Client: What is the target, and where does the binder sit?

Consultant: It is UPF0102 protein SAMN04488242_1074, from Actinomycetes. The site covers one face of a helix, the loop and strand that follow, and parts of neighbouring loops.

Client: Here is the target sequence: MVRLGKVSRALGNHGERCAARYLETLGLEIVERNWRCPRGELDIVAFDPAEDTLVFVEVKTRSGPGFGSPLEAITYAKARRLYQLALLWLGSSGRRARHIRVDGVGVLFGGGAPQISHIRGIAS

The starting binder is this nanobody: QLQLVESGGGLVQAGGSLRLSCTASGSTFIMGWFRQGPGKEREFVAYTDVGTGPTYYADSVKGRFTISRDNAKNTLYLQMNSLKSEDTAVYYCAAIDARDLDLLVWGKGTRVTVSS

Backbone model:
Amino acid sequence: MVRLGKVSRALGNHGERCAARYLETLGLEIVERNWRCPRGELDIVAFDPAEDTLVFVEVKTRSGPGFGSPLEAITYAKARRLYQLALLWLGSSGRRARHIRVDGVGVLFGGGAPQISHIRGIAS
Amino acid sequence: QLQLVESGGGLVQAGGSLRLSCTASGSTFIMGWFRQGPGKEREFVAYTDVGTGPTYYADSVKGRFTISRDNAKNTLYLQMNSLKSEDTAVYYCAAIDARDLDLLVWGKGTRVTVSS
């Protein structure tokens, strides 16, 4: 049974917008949001110009109390799938990148300003 | 640093076949083929995973192209059958370095021309 991990579409969209703004405060450029293909979806694609790196970001949003941070360790299987989707995105965008990274961003709404958690480089 | 070298491109008549190869200088994680036709953006063709993961094909080539890899030779193949003029492109090999998953490497490409 899914507990407090499921969110409404509106709350999830708001969570993604919060994640995007947070990433921009780090100097990343938001390149794509909510990209879909027959094999799955990418929440945020960002570019880090300082490291010349495309960053594929998985966003998890929660509201209210639950099991700690909304961001949990991403399994190896999930990381592999995100890399597969990254290749498909590269094909649709036409971009050439030397560096790619998969990140997780958790957004928790609990009554005040949203709390952000960020795991960088979740494939290693 | 991982390097990729494509080969096997050339001129072929429509309906014909070609086999492309891409040799990697080291171990790779996920490998794939992309192509860029005249006046077009680069597009995805196919990928395969080093493990037991699936192959996947763009709709435009499904049923006509077969991707495969020989891990002992660090070589990726693309068998292209029933070629169409729309398949004319520079074909690029791409791979994620198995020793550095943040590193995506591209080959210089091999040209395929399909005459009508």

Consultant: All structures and binding outcomes here are computational estimates, and none has been measured. Numbering is sequential along each chain, with no antibody scheme. Each candidate is compared with the working design, the best so far.

Client: Binder Asp102 makes a backbone-to-backbone hydrogen bond with target Ile100. What happens to affinity with Asp102→Arg?

Consultant: Predicted affinity rises, and this becomes the working design. Arg102 keeps the backbone bond and forms a salt bridge with target Glu51, which may outweigh sitting near the target's like-charged Arg101. Binder Leu101 gains contact with target Ser124 but loses its backbone bond to Tyr83.

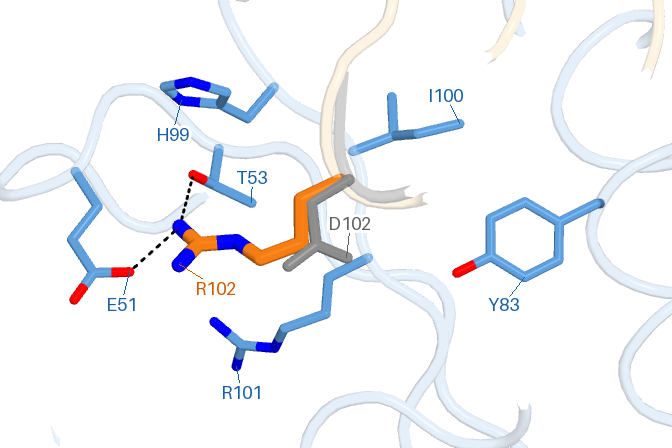
Asp102→Arg, with the old side chain gray, the new one orange, and target residues including Glu51, Ile100 and Arg101 blue. The close-ups each come from a single predicted structure, whose polar contacts are dashed; the text follows the consensus of the predictions, so the two can differ.

Client: Binder Tyr56 rests against target Arg39 and Leu88. Does Tyr56→Glu gain or lose affinity?

Consultant: It loses a great deal of predicted affinity. Glutamate forms a salt bridge with Arg39 but gives up Leu88, and binder Phe34 loses target Leu90. An ion pair apparently cannot replace the ring's hydrophobic cover.

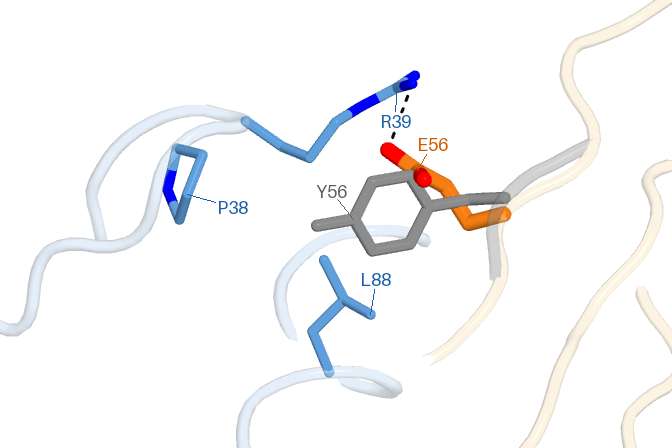
Tyr56→Glu beside target Pro38, Arg39 and Leu88.

Client: Binder Tyr47 lies against target Gln84, Leu87 and Leu88. Tyr47→Trp: good idea or bad for binding?

Consultant: Bad idea; modelled binding drops sharply. Tryptophan keeps Gln84 and Leu88 but misses Leu87, and binder Phe34 again loses target Leu90. The larger ring may disturb how the nanobody sits on the helix.

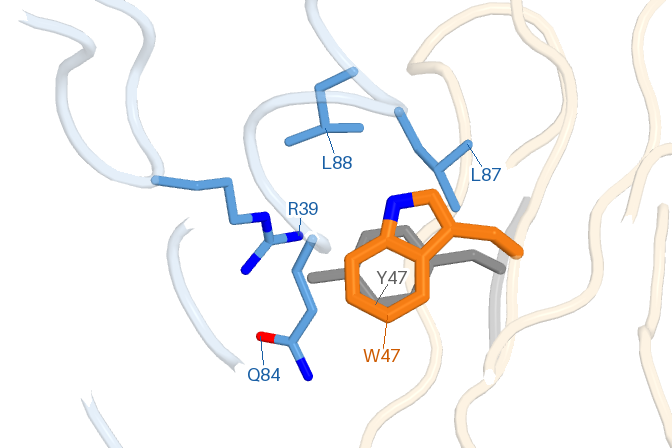
Tyr47→Trp with target Gln84, Leu87 and Leu88.

Client: Binder Pro54 only grazes target Arg39 and Gln84, Ile96 contacts target Tyr83 and Ile100, and Leu101 meets target Tyr83 and Ser124. Is binding stronger or weaker with Pro54→Gln + Ile96→Leu + Leu101→Met?

Consultant: Stronger, by prediction, so all three enter the working design. Gln54 hydrogen-bonds to target Gln84, Leu96 keeps the same partners, and Met101 touches target Tyr83 and Ala123. The new hydrogen bond is a plausible contributor, but this candidate cannot separate the mutations.

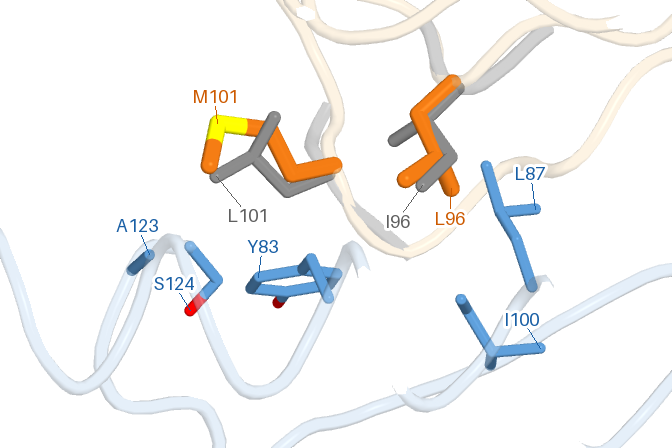
Leu101→Met + Ile96→Leu near target Tyr83, Ile100 and Ala123.

Client: Binder Leu96 now sits against target Tyr83 and Ile100. What happens to affinity on reversing that mutation, Leu96→Ile?

Consultant: Computed affinity rises, and the working design takes isoleucine back. Its partners are unchanged, while binder Trp106 gains a hydrogen bond to the backbone of target Ala97. Isoleucine's shape may fit better, which suggests the previous gain comes from Gln54, Met101 or both.

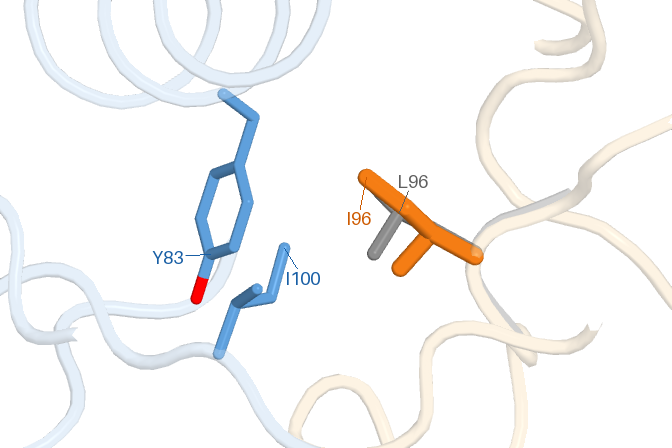
Leu96→Ile against target Tyr83 and Ile100.

Client: Binder Phe29 leans on target Arg80 and Tyr83. Does Phe29→Gln lose or gain affinity?

Consultant: It loses heavily in the prediction. Glutamine hydrogen-bonds to Arg80, but the ring's packing is gone, as is binder Thr52's contact with that arginine. A flexible amide seems a poor substitute for a broad nonpolar surface.

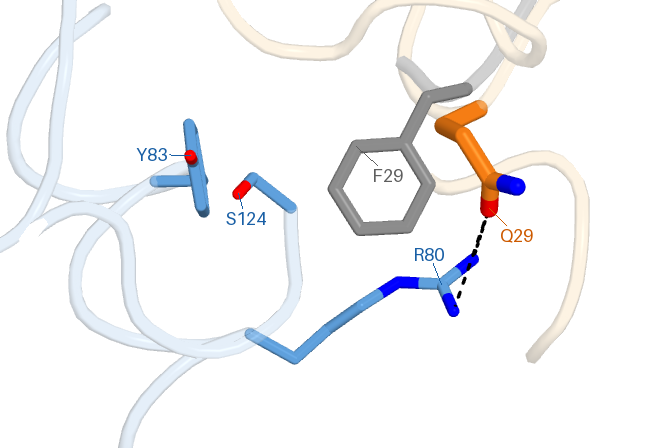
Phe29→Gln beside target Arg80 and Tyr83.

Client: In this working design, binder Tyr47 hydrogen-bonds to target Gln84 and presses against it and Leu88. Is Tyr47→Lys a good idea or a bad one?

Consultant: Bad; expected binding falls steeply. The candidate cannot be placed reliably on the target, so its contacts are unknown. Removing a ring and putting a charge beside the helix's leucines could plausibly be costly.

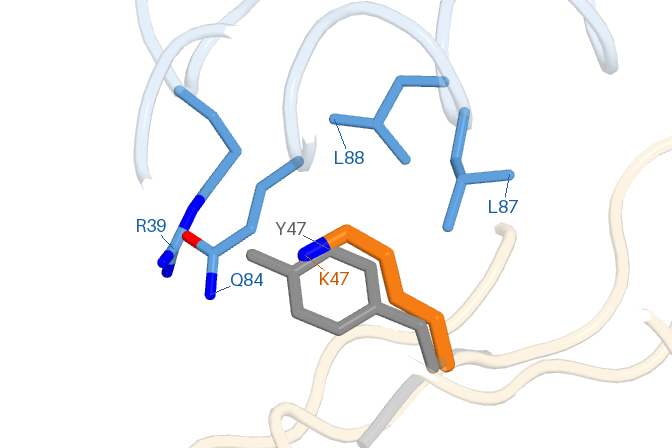
Tyr47→Lys with target Arg39, Gln84, Leu87 and Leu88.

Client: Binder Thr48 has no consistent target contact, Gly51 just brushes target Arg80, and Met101 rests on target Tyr83. Stronger or weaker with Thr48→Ile + Gly51→Ser + Met101→Pro?

Consultant: Weaker, as modelled. Ile48 still has no regular partner, Ser51 hydrogen-bonds to Arg80, and Pro101 stays on Tyr83. Binder Thr52 loses target Arg80, but these contacts alone do not single out a cause.

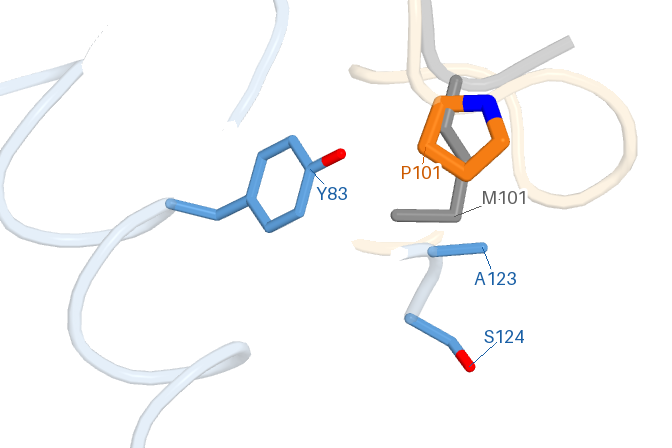
Met101→Pro, from the combined candidate, near target Tyr83, Ala123 and Ser124.

Client: Back to binder Tyr47, with its hydrogen bond to target Gln84 and its contact with Leu88. What does Tyr47→His do to affinity?

Consultant: Predicted affinity falls a long way. Histidine touches Gln84 but loses the hydrogen bond and Leu88. Binder Leu104 and Trp106 also lose their bonds to the target backbone at Arg98 and Ala97. Taken with tryptophan and lysine, this suggests the position needs tyrosine's particular size and reach.

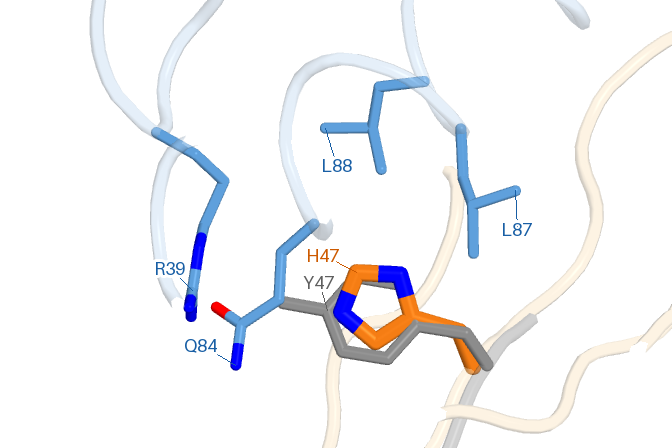
Tyr47→His facing target Gln84, Leu87 and Leu88.

Client: Binder Met101 contacts target Tyr83. Does Met101→Pro alone gain or lose affinity?

Consultant: It loses affinity in the calculation. Proline still touches Tyr83, but binder Trp106 loses its bond to target Ala97. Proline's rigid backbone may strain the binder loop, and could be enough to explain the earlier combination's decline.

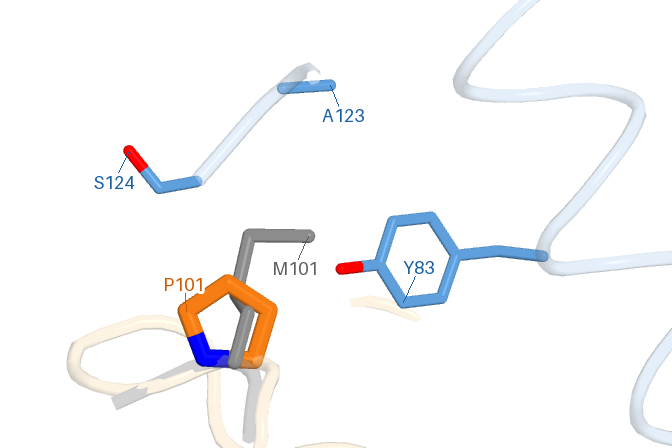
Met101→Pro alone, with target Tyr83, Ala123 and Ser124.

Client: Binder Asp49 has a salt bridge to target Arg80 and a hydrogen bond to Gln84. Binder Met101 touches target Tyr83, and Arg102 pairs with the backbone of target Ile100. Asp49→Gly + Met101→Leu + Arg102→Asp: good idea or bad?

Consultant: Bad idea; computed binding drops greatly. Gly49 has no stable contact, while Leu101 still engages Tyr83 and Asp102 keeps the backbone bond. Losing the charge partner for Arg80 probably matters, but the other mutations undo parts of earlier improvements, so the blame cannot be assigned.

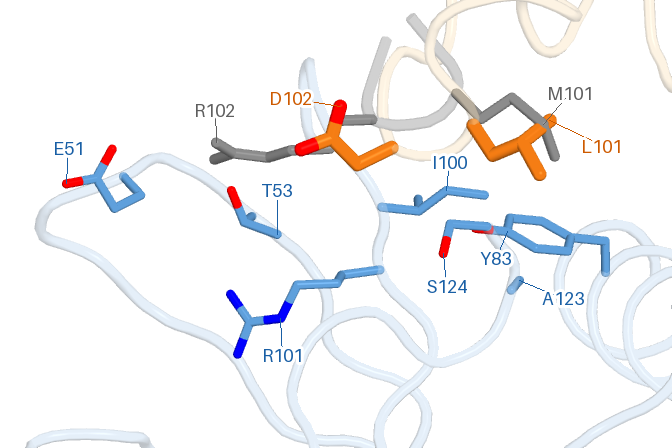
Met101→Leu + Arg102→Asp among target Glu51, Tyr83, Ile100 and Arg101.

Client: Binder Gln54 bonds to target Gln84, and Met101 meets target Tyr83. Binder Leu104 nestles against target Leu87 and Ile100 while pairing backbones with Arg98. Stronger or weaker with Gln54→Ser + Met101→Pro + Leu104→Val?

Consultant: Much weaker, by prediction. Ser54 loses the Gln84 bond, Pro101 touches target Tyr83 and Ser124, and Val104 keeps Arg98 and Ile100. Neither Val104 nor binder Ile30 now reaches target Leu87. The drop exceeds that for proline alone, so one or both shortened side chains likely add to it.

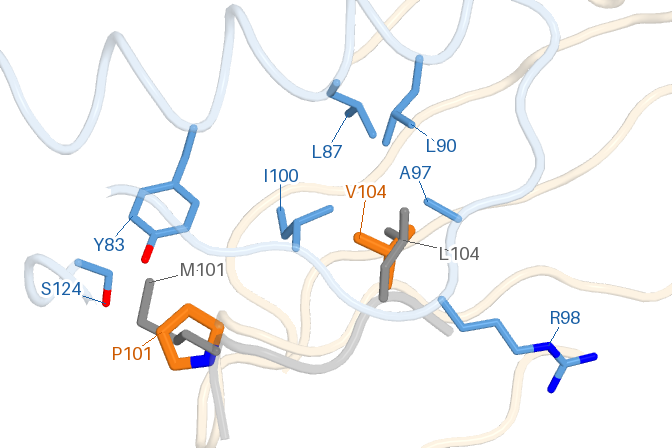
Leu104→Val + Met101→Pro with target Tyr83, Leu87, Arg98 and Ile100.

Client: Binder Phe29 spans target Arg80 and Tyr83. What happens to affinity with Phe29→Val?

Consultant: Modelled affinity falls. Valine touches Arg80 and bonds to it through its own backbone, but misses Tyr83. Binder Leu104 and Trp106 lose their hydrogen bonds too. The decline is milder than with glutamine, perhaps because some nonpolar packing survives.

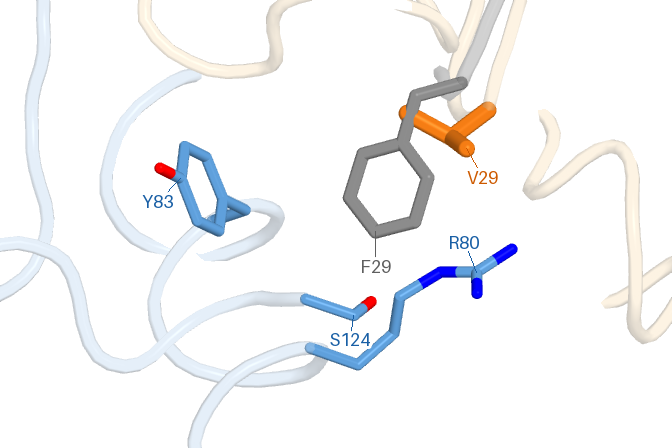
Phe29→Val near target Arg80 and Tyr83.

Client: Binder Thr52 contacts target Arg80, Met101 contacts target Tyr83, and Leu103 skims target Arg98 and His99. Does Thr52→Asp + Met101→Phe + Leu103→Ser lose or gain affinity?

Consultant: It loses predicted affinity. Asp52 keeps Arg80 and bonds to target Gln84, while binder Gln54 loses its own bond there. Phe101 makes a backbone bond to Tyr83 but shifts its packing to target Ala123, and Ser103 stays peripheral. The new contacts may simply displace useful ones, though no mutation is isolated.

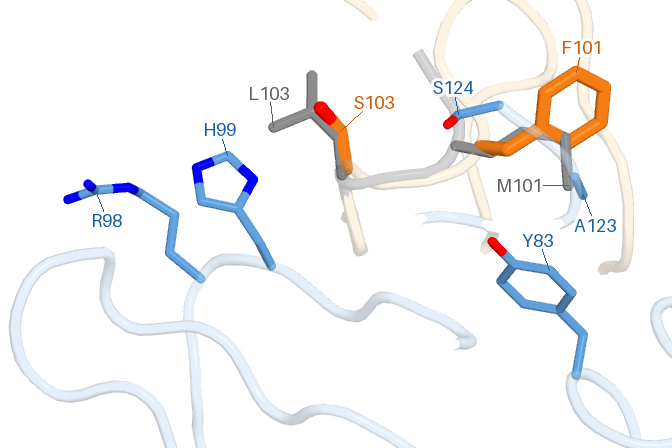
Met101→Phe + Leu103→Ser with target Tyr83, Arg98, His99 and Ala123.

Client: Binder Arg102 holds its backbone bond to target Ile100. Arg102→Tyr: good idea or bad?

Consultant: Bad idea; expected binding drops. Tyrosine keeps that bond and adds contact with target His99, Arg101 and Gly121, although binder Trp106 loses its bond to target Ala97. The contacts do not readily explain the result. Positive charge may help here, but the salt bridge to target Glu51 no longer appears in the working design.

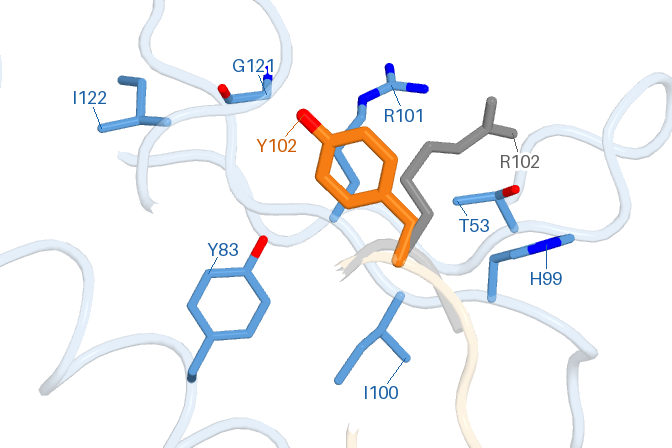
Arg102→Tyr beside target His99, Ile100, Arg101 and Gly121.

Client: Binder Ile30 sits on target Tyr83, Gln84 and Leu87, Tyr56 covers target Arg39 and Leu88, and Leu103 hardly reaches target Arg98 and His99. Stronger or weaker with Ile30→Pro + Tyr56→Ser + Leu103→Ile?

Consultant: Far weaker in the prediction, with no dependable bound structure from which to read contacts. Changing two side chains that cover the helix is a likely cause, but their separate effects are unknown.

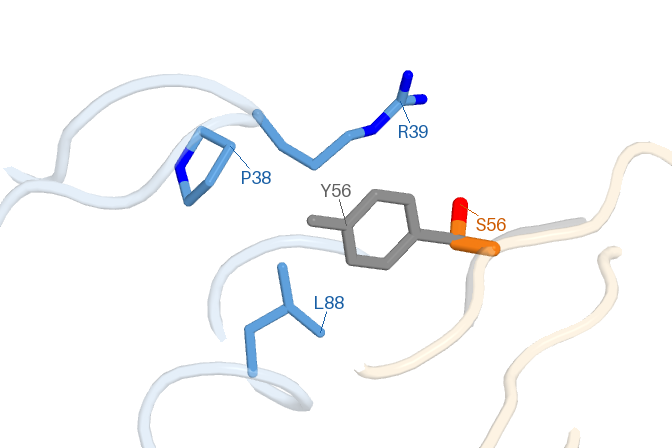
Tyr56→Ser, laid onto the working design's pose, near target Pro38, Arg39 and Leu88.

Client: Which design ranks best overall?

Consultant: The one carrying Pro54→Gln + Leu101→Met + Asp102→Arg, with Ile96 as at the start. Its predicted binding is far better than the starting design's, and its interface is modelled with confidence. Its sequence is: QLQLVESGGGLVQAGGSLRLSCTASGSTFIMGWFRQGPGKEREFVAYTDVGTGQTYYADSVKGRFTISRDNAKNTLYLQMNSLKSEDTAVYYCAAIDARDMRLLVWGKGTRVTVSS

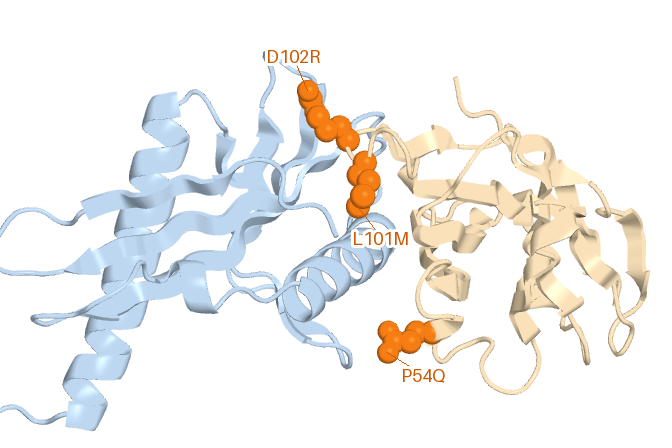
The whole final complex, with the target pale blue, the binder pale orange, and side chains that differ from the start as orange spheres.

Client: So what does this target want from a binder?

Consultant: The predictions favor well-fitted aromatic and hydrophobic cover along the helix. The clearest cases are binder Phe29 on target Arg80 and Tyr83, Tyr47 on target Gln84 and Leu88, and Tyr56 on target Arg39 and Leu88. At binder position 96, isoleucine is preferred to leucine. Binder Ile30 and Leu104 cover target Leu87, acidic Asp49 pairs with target Arg80, and polar Gln54 bonds to target Gln84, though support for these comes only from combined mutations.

Beside the helix, the predictions favor a binder loop with methionine at 101 and arginine at 102, where Arg102, Leu104 and Trp106 hydrogen-bond to the target backbone. They disfavor proline at binder position 101, swapping Tyr47 for a larger ring, a smaller ring or lysine, and trading the rings at 29 or 56 for a hydrogen bond or salt bridge.